# Substitutions in a minibinder against a RelE/ParE family toxin

The target was a RelE/ParE family toxin from a type II toxin-antitoxin system of Gammaproteobacteria.

Target sequence: MLTFGLEQADAYAAGMLERFTRIAEQPRLYQGIDHIRPGMRRSVYGAHAIYYREDGDGVLIVRILRGRDVSVALREGGET

Starting minibinder: EEIFSKKIKKIIEKRIDRKIKEYMKRYKGKKFKKIEDLPFKLTMSKDGRLFLSFRPGSRKPPIRIELTNEELDFILDLLIRVMVRRLLQ

A model of the two together, with the target as the first chain:
Amino acid sequence: MLTFGLEQADAYAAGMLERFTRIAEQPRLYQGIDHIRPGMRRSVYGAHAIYYREDGDGVLIVRILRGRDVSVALREGGET
Amino acid sequence: EEIFSKKIKKIIEKRIDRKIKEYMKRYKGKKFKKIEDLPFKLTMSKDGRLFLSFRPGSRKPPIRIELTNEELDFILDLLIRVMVRRLLQ
Repeated sequence: MLTFGLEQADAYAAGMLERFTRIAEQPRLYQGIDHIRPGMRRSVYGAHAIYYREDGDGVLIVRILRGRDVSVALREGGET
Repeated sequence: EEIFSKKIKKIIEKRIDRKIKEYMKRYKGKKFKKIEDLPFKLTMSKDGRLFLSFRPGSRKPPIRIELTNEELDFILDLLIRVMVRRLLQ
């Protein structure tokens, strides 16, 4: 079983919460992905892509995907 | 529907409490501020979907996170890690 250092894991979690906060304060700051899901936006933090939309006076985080969401990356840059 | 979702909500609340206690054990010998309220709560929509809701600060806009089985452990570990760190003195 692999154990990460508490400081590094805590820093990542704190940074993710700061990103959620930035998203809620400025929901239109990050890239819209209307071509995939109408009204949806994506913000990349570290190893995760945060998918969200506006929700009243705040935001709704719909999915958090690890690895930059290979299906979305392939769709956007996967022309051959 | 509503009764079914209330049962699931209670199960998740118990799971949250257990994870908090488990995480706090990692700081054996440290002092914690009293836990009076969790900074987040479980809410439910009319159609029975569950959300984790919180405000990151007193003047900050609210955040809702839609819960699914696949992401639940990751989201809880992330939020609980931050909350436990904030309770340390």

All structures and outcomes here were predicted by computation, not measured by experiment.

## Step 1: Phenylalanine in place of Glu71, asparagine in place of Arg85, histidine in place of Arg86

On the binder's second helix, Arg85 formed a salt bridge with target Asp10 and Arg86 grazed target Leu17. Loop residue Glu71 brushed target Ile64 and Leu65.

The substitutions were computed to be unfavorable, so the starting sequence remained the working design. Phe71 rested against target Leu65, but neutral Asn85 gave up the salt bridge, a plausible cost.

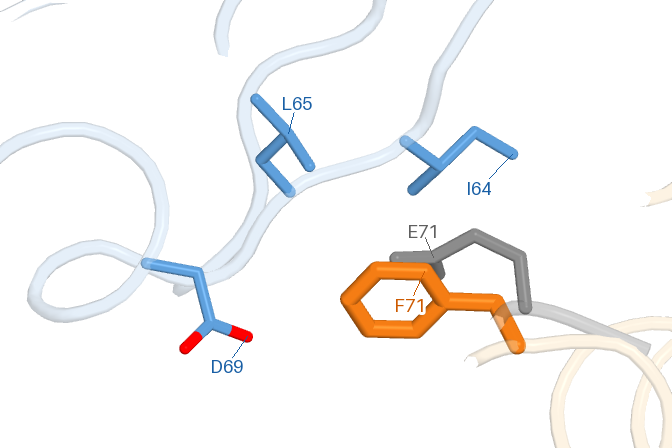
Phenylalanine (orange) in place of Glu71 (gray), with target Ile64, Leu65 and Asp69 (blue). Each close-up shows one of several predicted models, with close polar atoms joined by dashes; the text follows the consensus of the predictions, so the two can differ.

## Step 2: Leucine in place of Phe51 and Phe74, histidine in place of Leu78

Phe51, on the binder's second strand, touched target Leu60. From the second helix, Phe74 met target His48 and Ile64, while Leu78 covered target Ala13, Met16 and Phe20.

This set was computed to be unfavorable and was dropped. Both new leucines made little contact, and His78 shifted to target Ala9 and Ala13. Poorer hydrophobic burial probably contributed.

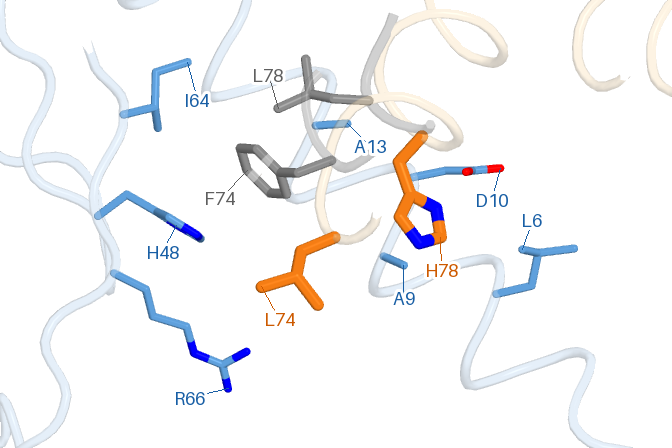
Histidine in place of Leu78 and leucine in place of Phe74, with target Ala9, Ala13, His48 and Ile64.

## Step 3: Lysine in place of Pro61, tyrosine in place of Leu78

Binder loop residue Pro61 lay against target Ala24 and Glu25, and Leu78 against the hydrophobic patch around target Met16 and Phe20.

Computed to be unfavorable, the pair was discarded. Lys61 kept only target Ala24, while Tyr78 moved to target Tyr12 and Ala13, perhaps because its hydroxyl suited the patch poorly.

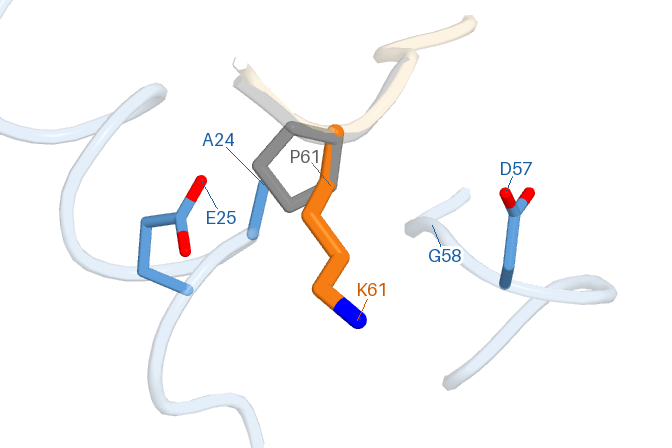
Lysine in place of Pro61, with target Ala24 and Glu25.

## Step 4: Isoleucine in place of Phe40, tyrosine in place of Thr68, phenylalanine in place of Leu78

Binder loop residues Phe40 and Thr68 had no lasting target contacts, whereas Leu78 sat on the hydrophobic patch.

The combination was computed to be favorable and became the working design. Phe78 kept leucine's partners and added target Leu17, Tyr68 reached target Arg63, and Ile40 stayed off the interface. A larger nonpolar ring likely covered the patch better, though its contribution was not isolated.

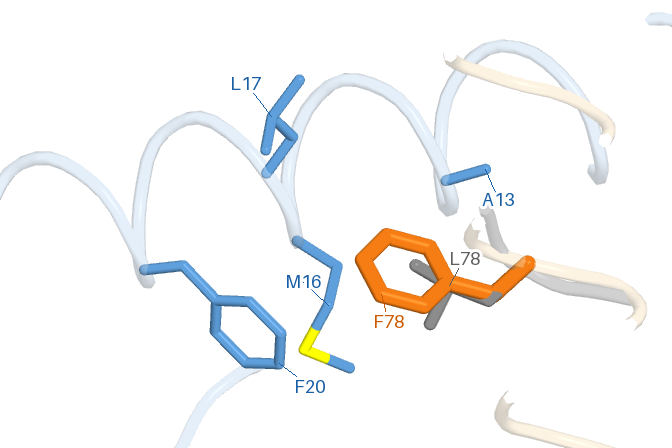
Phenylalanine in place of Leu78, with target Ala13, Met16, Leu17 and Phe20.

## Step 5: Alanine in place of Lys60, tryptophan in place of Ile63, leucine in place of Tyr68

Binder loop residue Lys60 touched target Thr21 and formed a salt bridge with target Glu25. Ile63, on the binder's third strand, nestled against target Phe20, Ala24 and Val59, and Tyr68 met target Arg63.

The result was computed to be strongly unfavorable and was dropped. Leu68 kept its partner, but Ala60 lost the salt bridge. Trp63 shifted toward target Leu17, which binder Phe54 left, suggesting crowding.

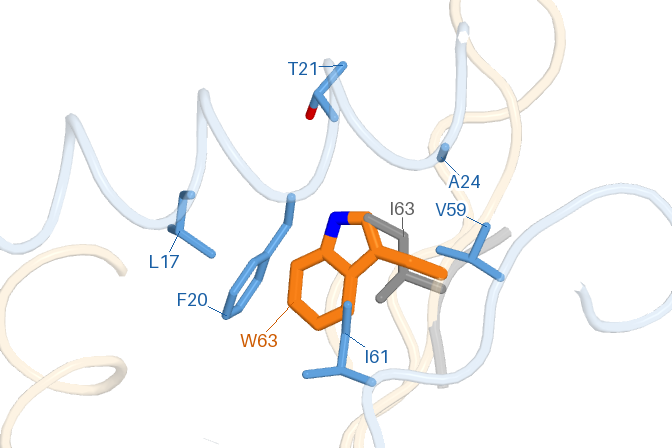
Tryptophan in place of Ile63, with target Leu17, Phe20, Ala24 and Val59.

## Step 6: Tryptophan in place of Pro61, phenylalanine in place of Ile63

Binder Pro61 and Ile63 both touched target Ala24, with Ile63 also reaching target Phe20 and Val59.

These substitutions were computed to be strongly unfavorable and were set aside. Trp61 found no stable partner, Phe63 traded target Ala24 for Leu17, and binder Lys60 lost its salt bridge. The extra bulk may have unseated the loop.

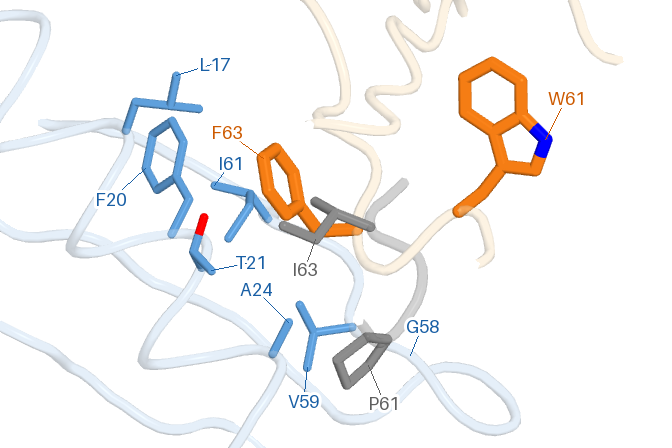
Phenylalanine in place of Ile63 and tryptophan in place of Pro61, with target Leu17, Phe20, Ala24 and Val59.

## Step 7: Glycine in place of Pro62, proline in place of Glu71, alanine in place of Arg86

Binder loop residue Pro62 lay on target Asp57 and Gly58 and made a backbone hydrogen bond with target Val59. Glu71 by now had a salt bridge to target Arg63 and a hydrogen bond to target Ile64, while Arg86 leaned on target Leu17.

The variant, computed to be strongly unfavorable, was discarded. Gly62 kept only its backbone bond, and Pro71 and Ala86 disengaged. Any of these losses could have mattered.

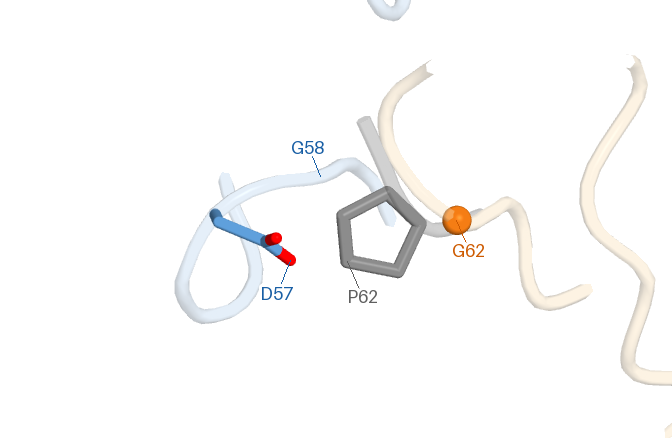
Glycine in place of Pro62, with target Asp57 and Gly58.

## Step 8: Lysine in place of Arg81, glutamate in place of Arg85

Both arginines reached target Asp10 from the binder's second helix, Arg81 through a salt bridge.

The exchange was computed to be unfavorable and was not kept. Lys81 preserved the bridge, but Glu85 put a negative charge beside the aspartate, and binder Tyr27 lost its hydrogen bond there. Repulsion was the likely cause.

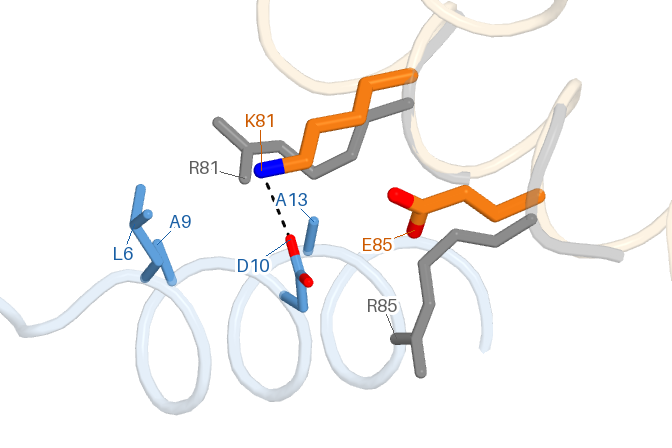
Lysine in place of Arg81 and glutamate in place of Arg85, with target Ala9 and Asp10.

## Step 9: Tyrosine in place of Ile65, glutamine in place of Arg81

Ile65, on the binder's third strand, contacted target Phe20 and Ile61. Arg81 touched target Ala9 and paired with target Asp10.

Computed to be strongly unfavorable, this step left the working design unchanged. Tyr65 exchanged target Phe20 for Ile64, and Gln81 lost the salt bridge, so both shape and charge probably matched less well.

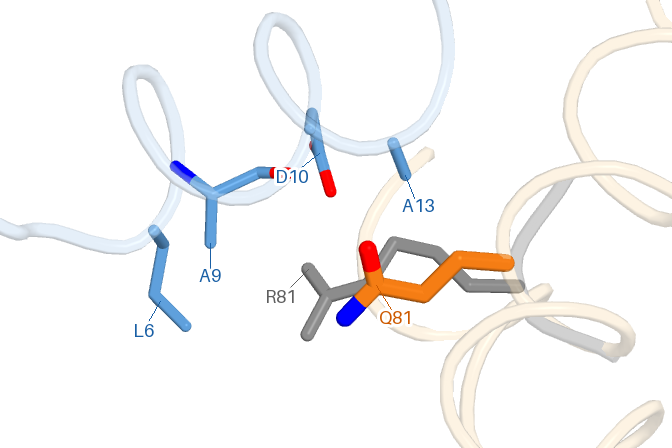
Glutamine in place of Arg81, with target Ala9, Asp10 and Ala13.

## Step 10: Glutamate in place of Arg64, tyrosine in place of Ile65, proline in place of Glu70

Binder Arg64 paired its strand backbone with target Val59 and Ile61 and its charge with target Asp55. Ile65 met target Phe20 and Ile61, and loop residue Glu70 grazed target Arg63.

The set was computed to be strongly unfavorable and was dropped. The binder could not be placed reliably, so repulsion between Glu64 and target Asp55 remained conjecture.

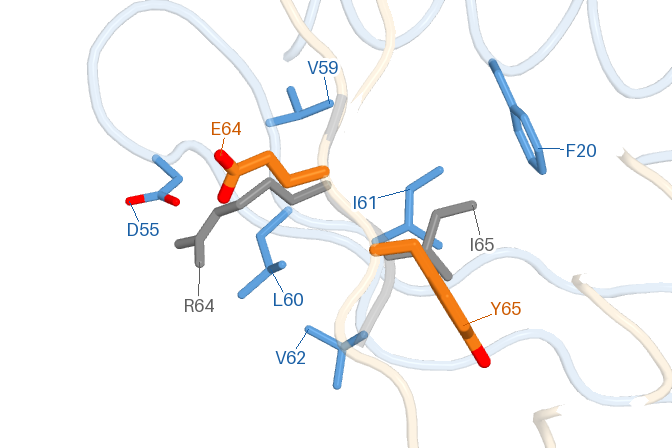
Glutamate in place of Arg64 and tyrosine in place of Ile65, with target Phe20, Asp55, Val59 and Ile61.

## Step 11: Glutamate in place of Arg85, tyrosine in place of Arg86

These neighboring binder arginines touched target Asp10 and Leu17, respectively.

Their replacement was computed to be strongly unfavorable, and both stayed. Tyr86 made no lasting contact, while Glu85 again approached target Asp10, probably disturbing the polar network around it.

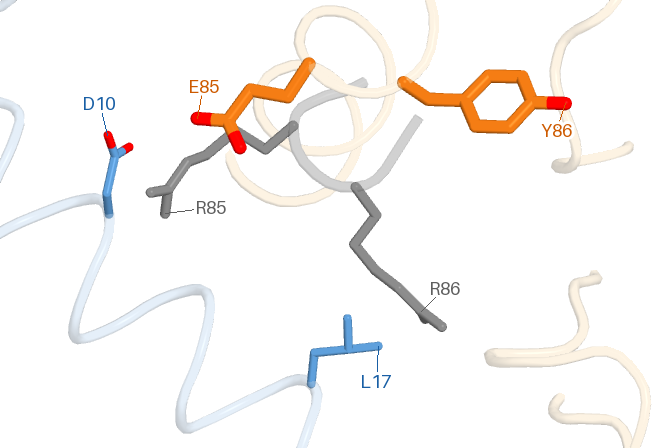
Glutamate in place of Arg85 and tyrosine in place of Arg86, with target Asp10 and Leu17.

## Step 12: Valine in place of Pro61, glutamate in place of Arg86

Binder Pro61 spanned target Ala24 and Glu25, and Arg86 rested on target Leu17.

The pair was computed to be unfavorable and was discarded. Val61 held only target Ala24, Glu86 had no steady partner, and binder Lys60 lost its salt bridge. Proline's rigidity may have helped hold the loop against target Glu25.

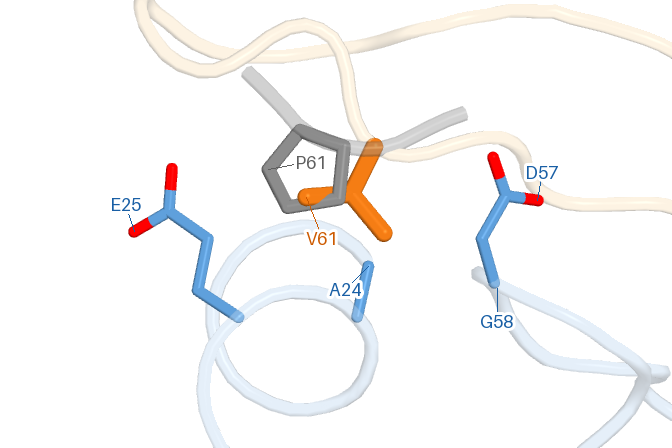
Valine in place of Pro61, with target Ala24 and Glu25.

## Step 13: Lysine in place of Tyr27, methionine in place of Leu79

Tyr27, on the binder's first helix, hydrogen-bonded to target Asp10. Leu79, on the second, had no consistent target contact.

Together the substitutions were computed to be favorable, and both entered the working design. Lys27 formed a salt bridge with target Asp10 and touched target Leu6, and binder Tyr23 gained contacts with both. Better charge pairing was the likely reason, although Met79, still off the interface, could have helped indirectly.

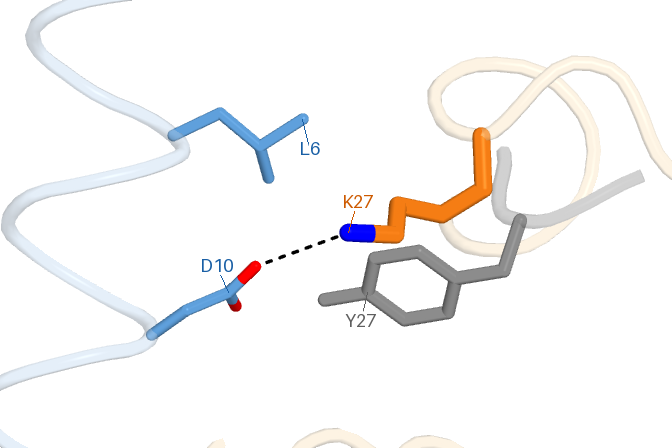
Lysine in place of Tyr27, with target Leu6 and Asp10.

## Step 14: Isoleucine in place of Glu66, lysine in place of Phe78

Glu66, on the binder's third strand, made a backbone hydrogen bond with target Ile61, while Phe78 covered the hydrophobic patch.

This variant was computed to be unfavorable and was set aside. Ile66 kept the bond and added target Leu60 and Val62, but Lys78 only skimmed target Ala9 and Ala13. Uncovering the patch probably outweighed the new packing.

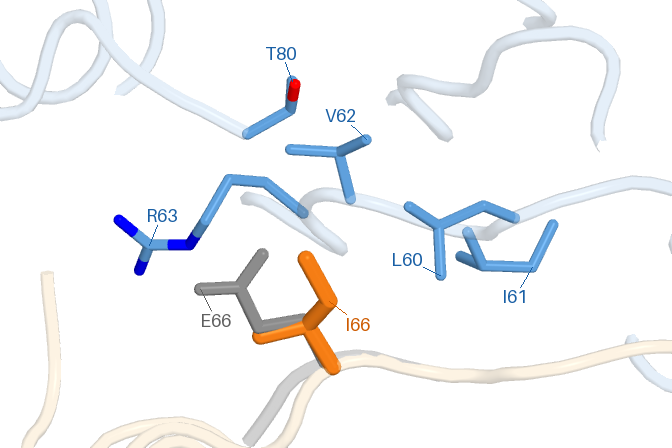
Isoleucine in place of Glu66, with target Leu60, Ile61 and Val62.

## Step 15: Serine in place of Ile65, alanine in place of Glu71, glycine in place of Phe78

Binder Ile65 and Phe78 converged on target Phe20, while Glu71 now only brushed target Ile64 and Arg66.

Trimming all three was computed to be strongly unfavorable and was not kept. No dependable binding arrangement emerged, plausibly because too much hydrophobic surface had gone, and glycine may also have destabilized the helix.

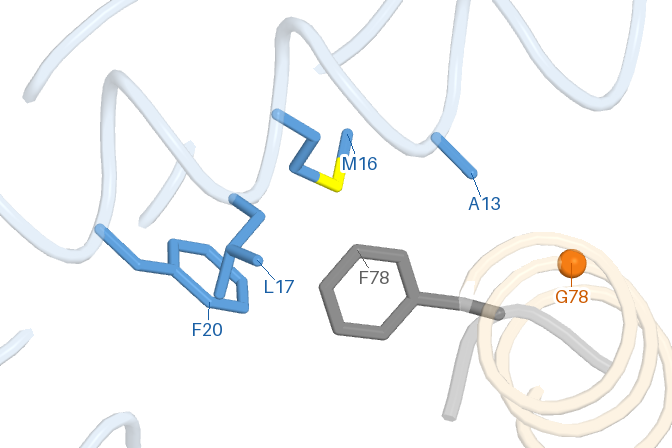
Glycine in place of Phe78, laid onto the earlier design's pose, with target Ala13, Met16, Leu17 and Phe20.

## Step 16: Glycine in place of Lys60, valine in place of Ile65, methionine in place of Arg81

Binder Lys60 and Arg81 formed salt bridges with target Glu25 and Asp10, respectively, and Ile65 touched target Phe20 and Ile61.

Computed to be strongly unfavorable, the combination was dropped. Met81 retained target Ala9 and Ala13, but both bridges vanished and the shorter Val65 missed target Phe20. The losses likely added up.

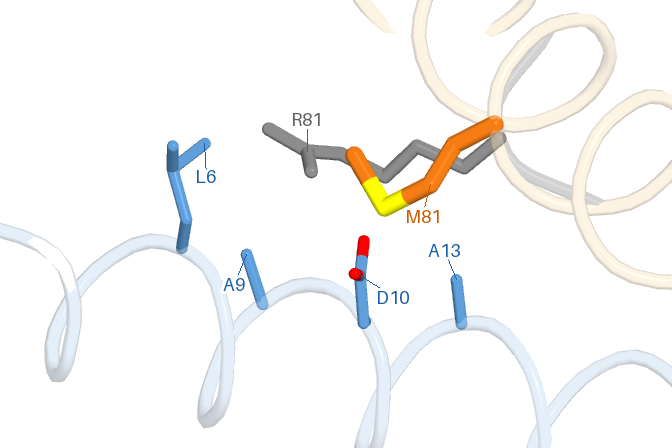
Methionine in place of Arg81, with target Ala9, Asp10 and Ala13.

## The final design and what the predictions favored

The best design came from step 13 and carried Lys27, Ile40, Tyr68, Phe78 and Met79. It was computed to be far more favorable than the start.

Final sequence: EEIFSKKIKKIIEKRIDRKIKEYMKRKKGKKFKKIEDLPIKLTMSKDGRLFLSFRPGSRKPPIRIELYNEELDFILDFMIRVMVRRLLQ

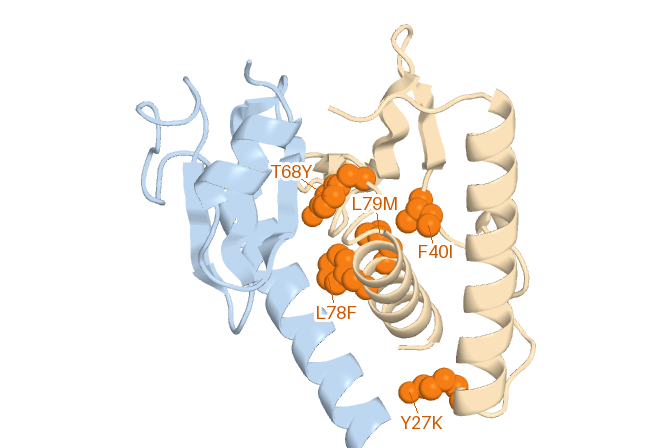
The final complex, with the target pale blue, the binder pale orange and side chains that differ from the start as orange spheres.

The predictions favored a binder whose backbone at positions 62, 64 and 66 paired with the target strand at Val59 and Ile61. Around target Phe20, they preferred fitted hydrophobic side chains: isoleucine at binder positions 63 and 65 and phenylalanine at 78, with Phe74 alongside. They also favored positive charges facing the target's acids, with binder Lys27, Arg81 and Arg85 at target Asp10, Lys60 at target Glu25, and Arg64 at target Asp55.

Variants were predicted to fare worse with aromatics at binder positions 63 or 65, smaller residues at 65, polar residues or glycine at 78, glutamate at 64 or 85, or replacements for Pro61 or Pro62. Because every step combined substitutions, each preference remained an inference.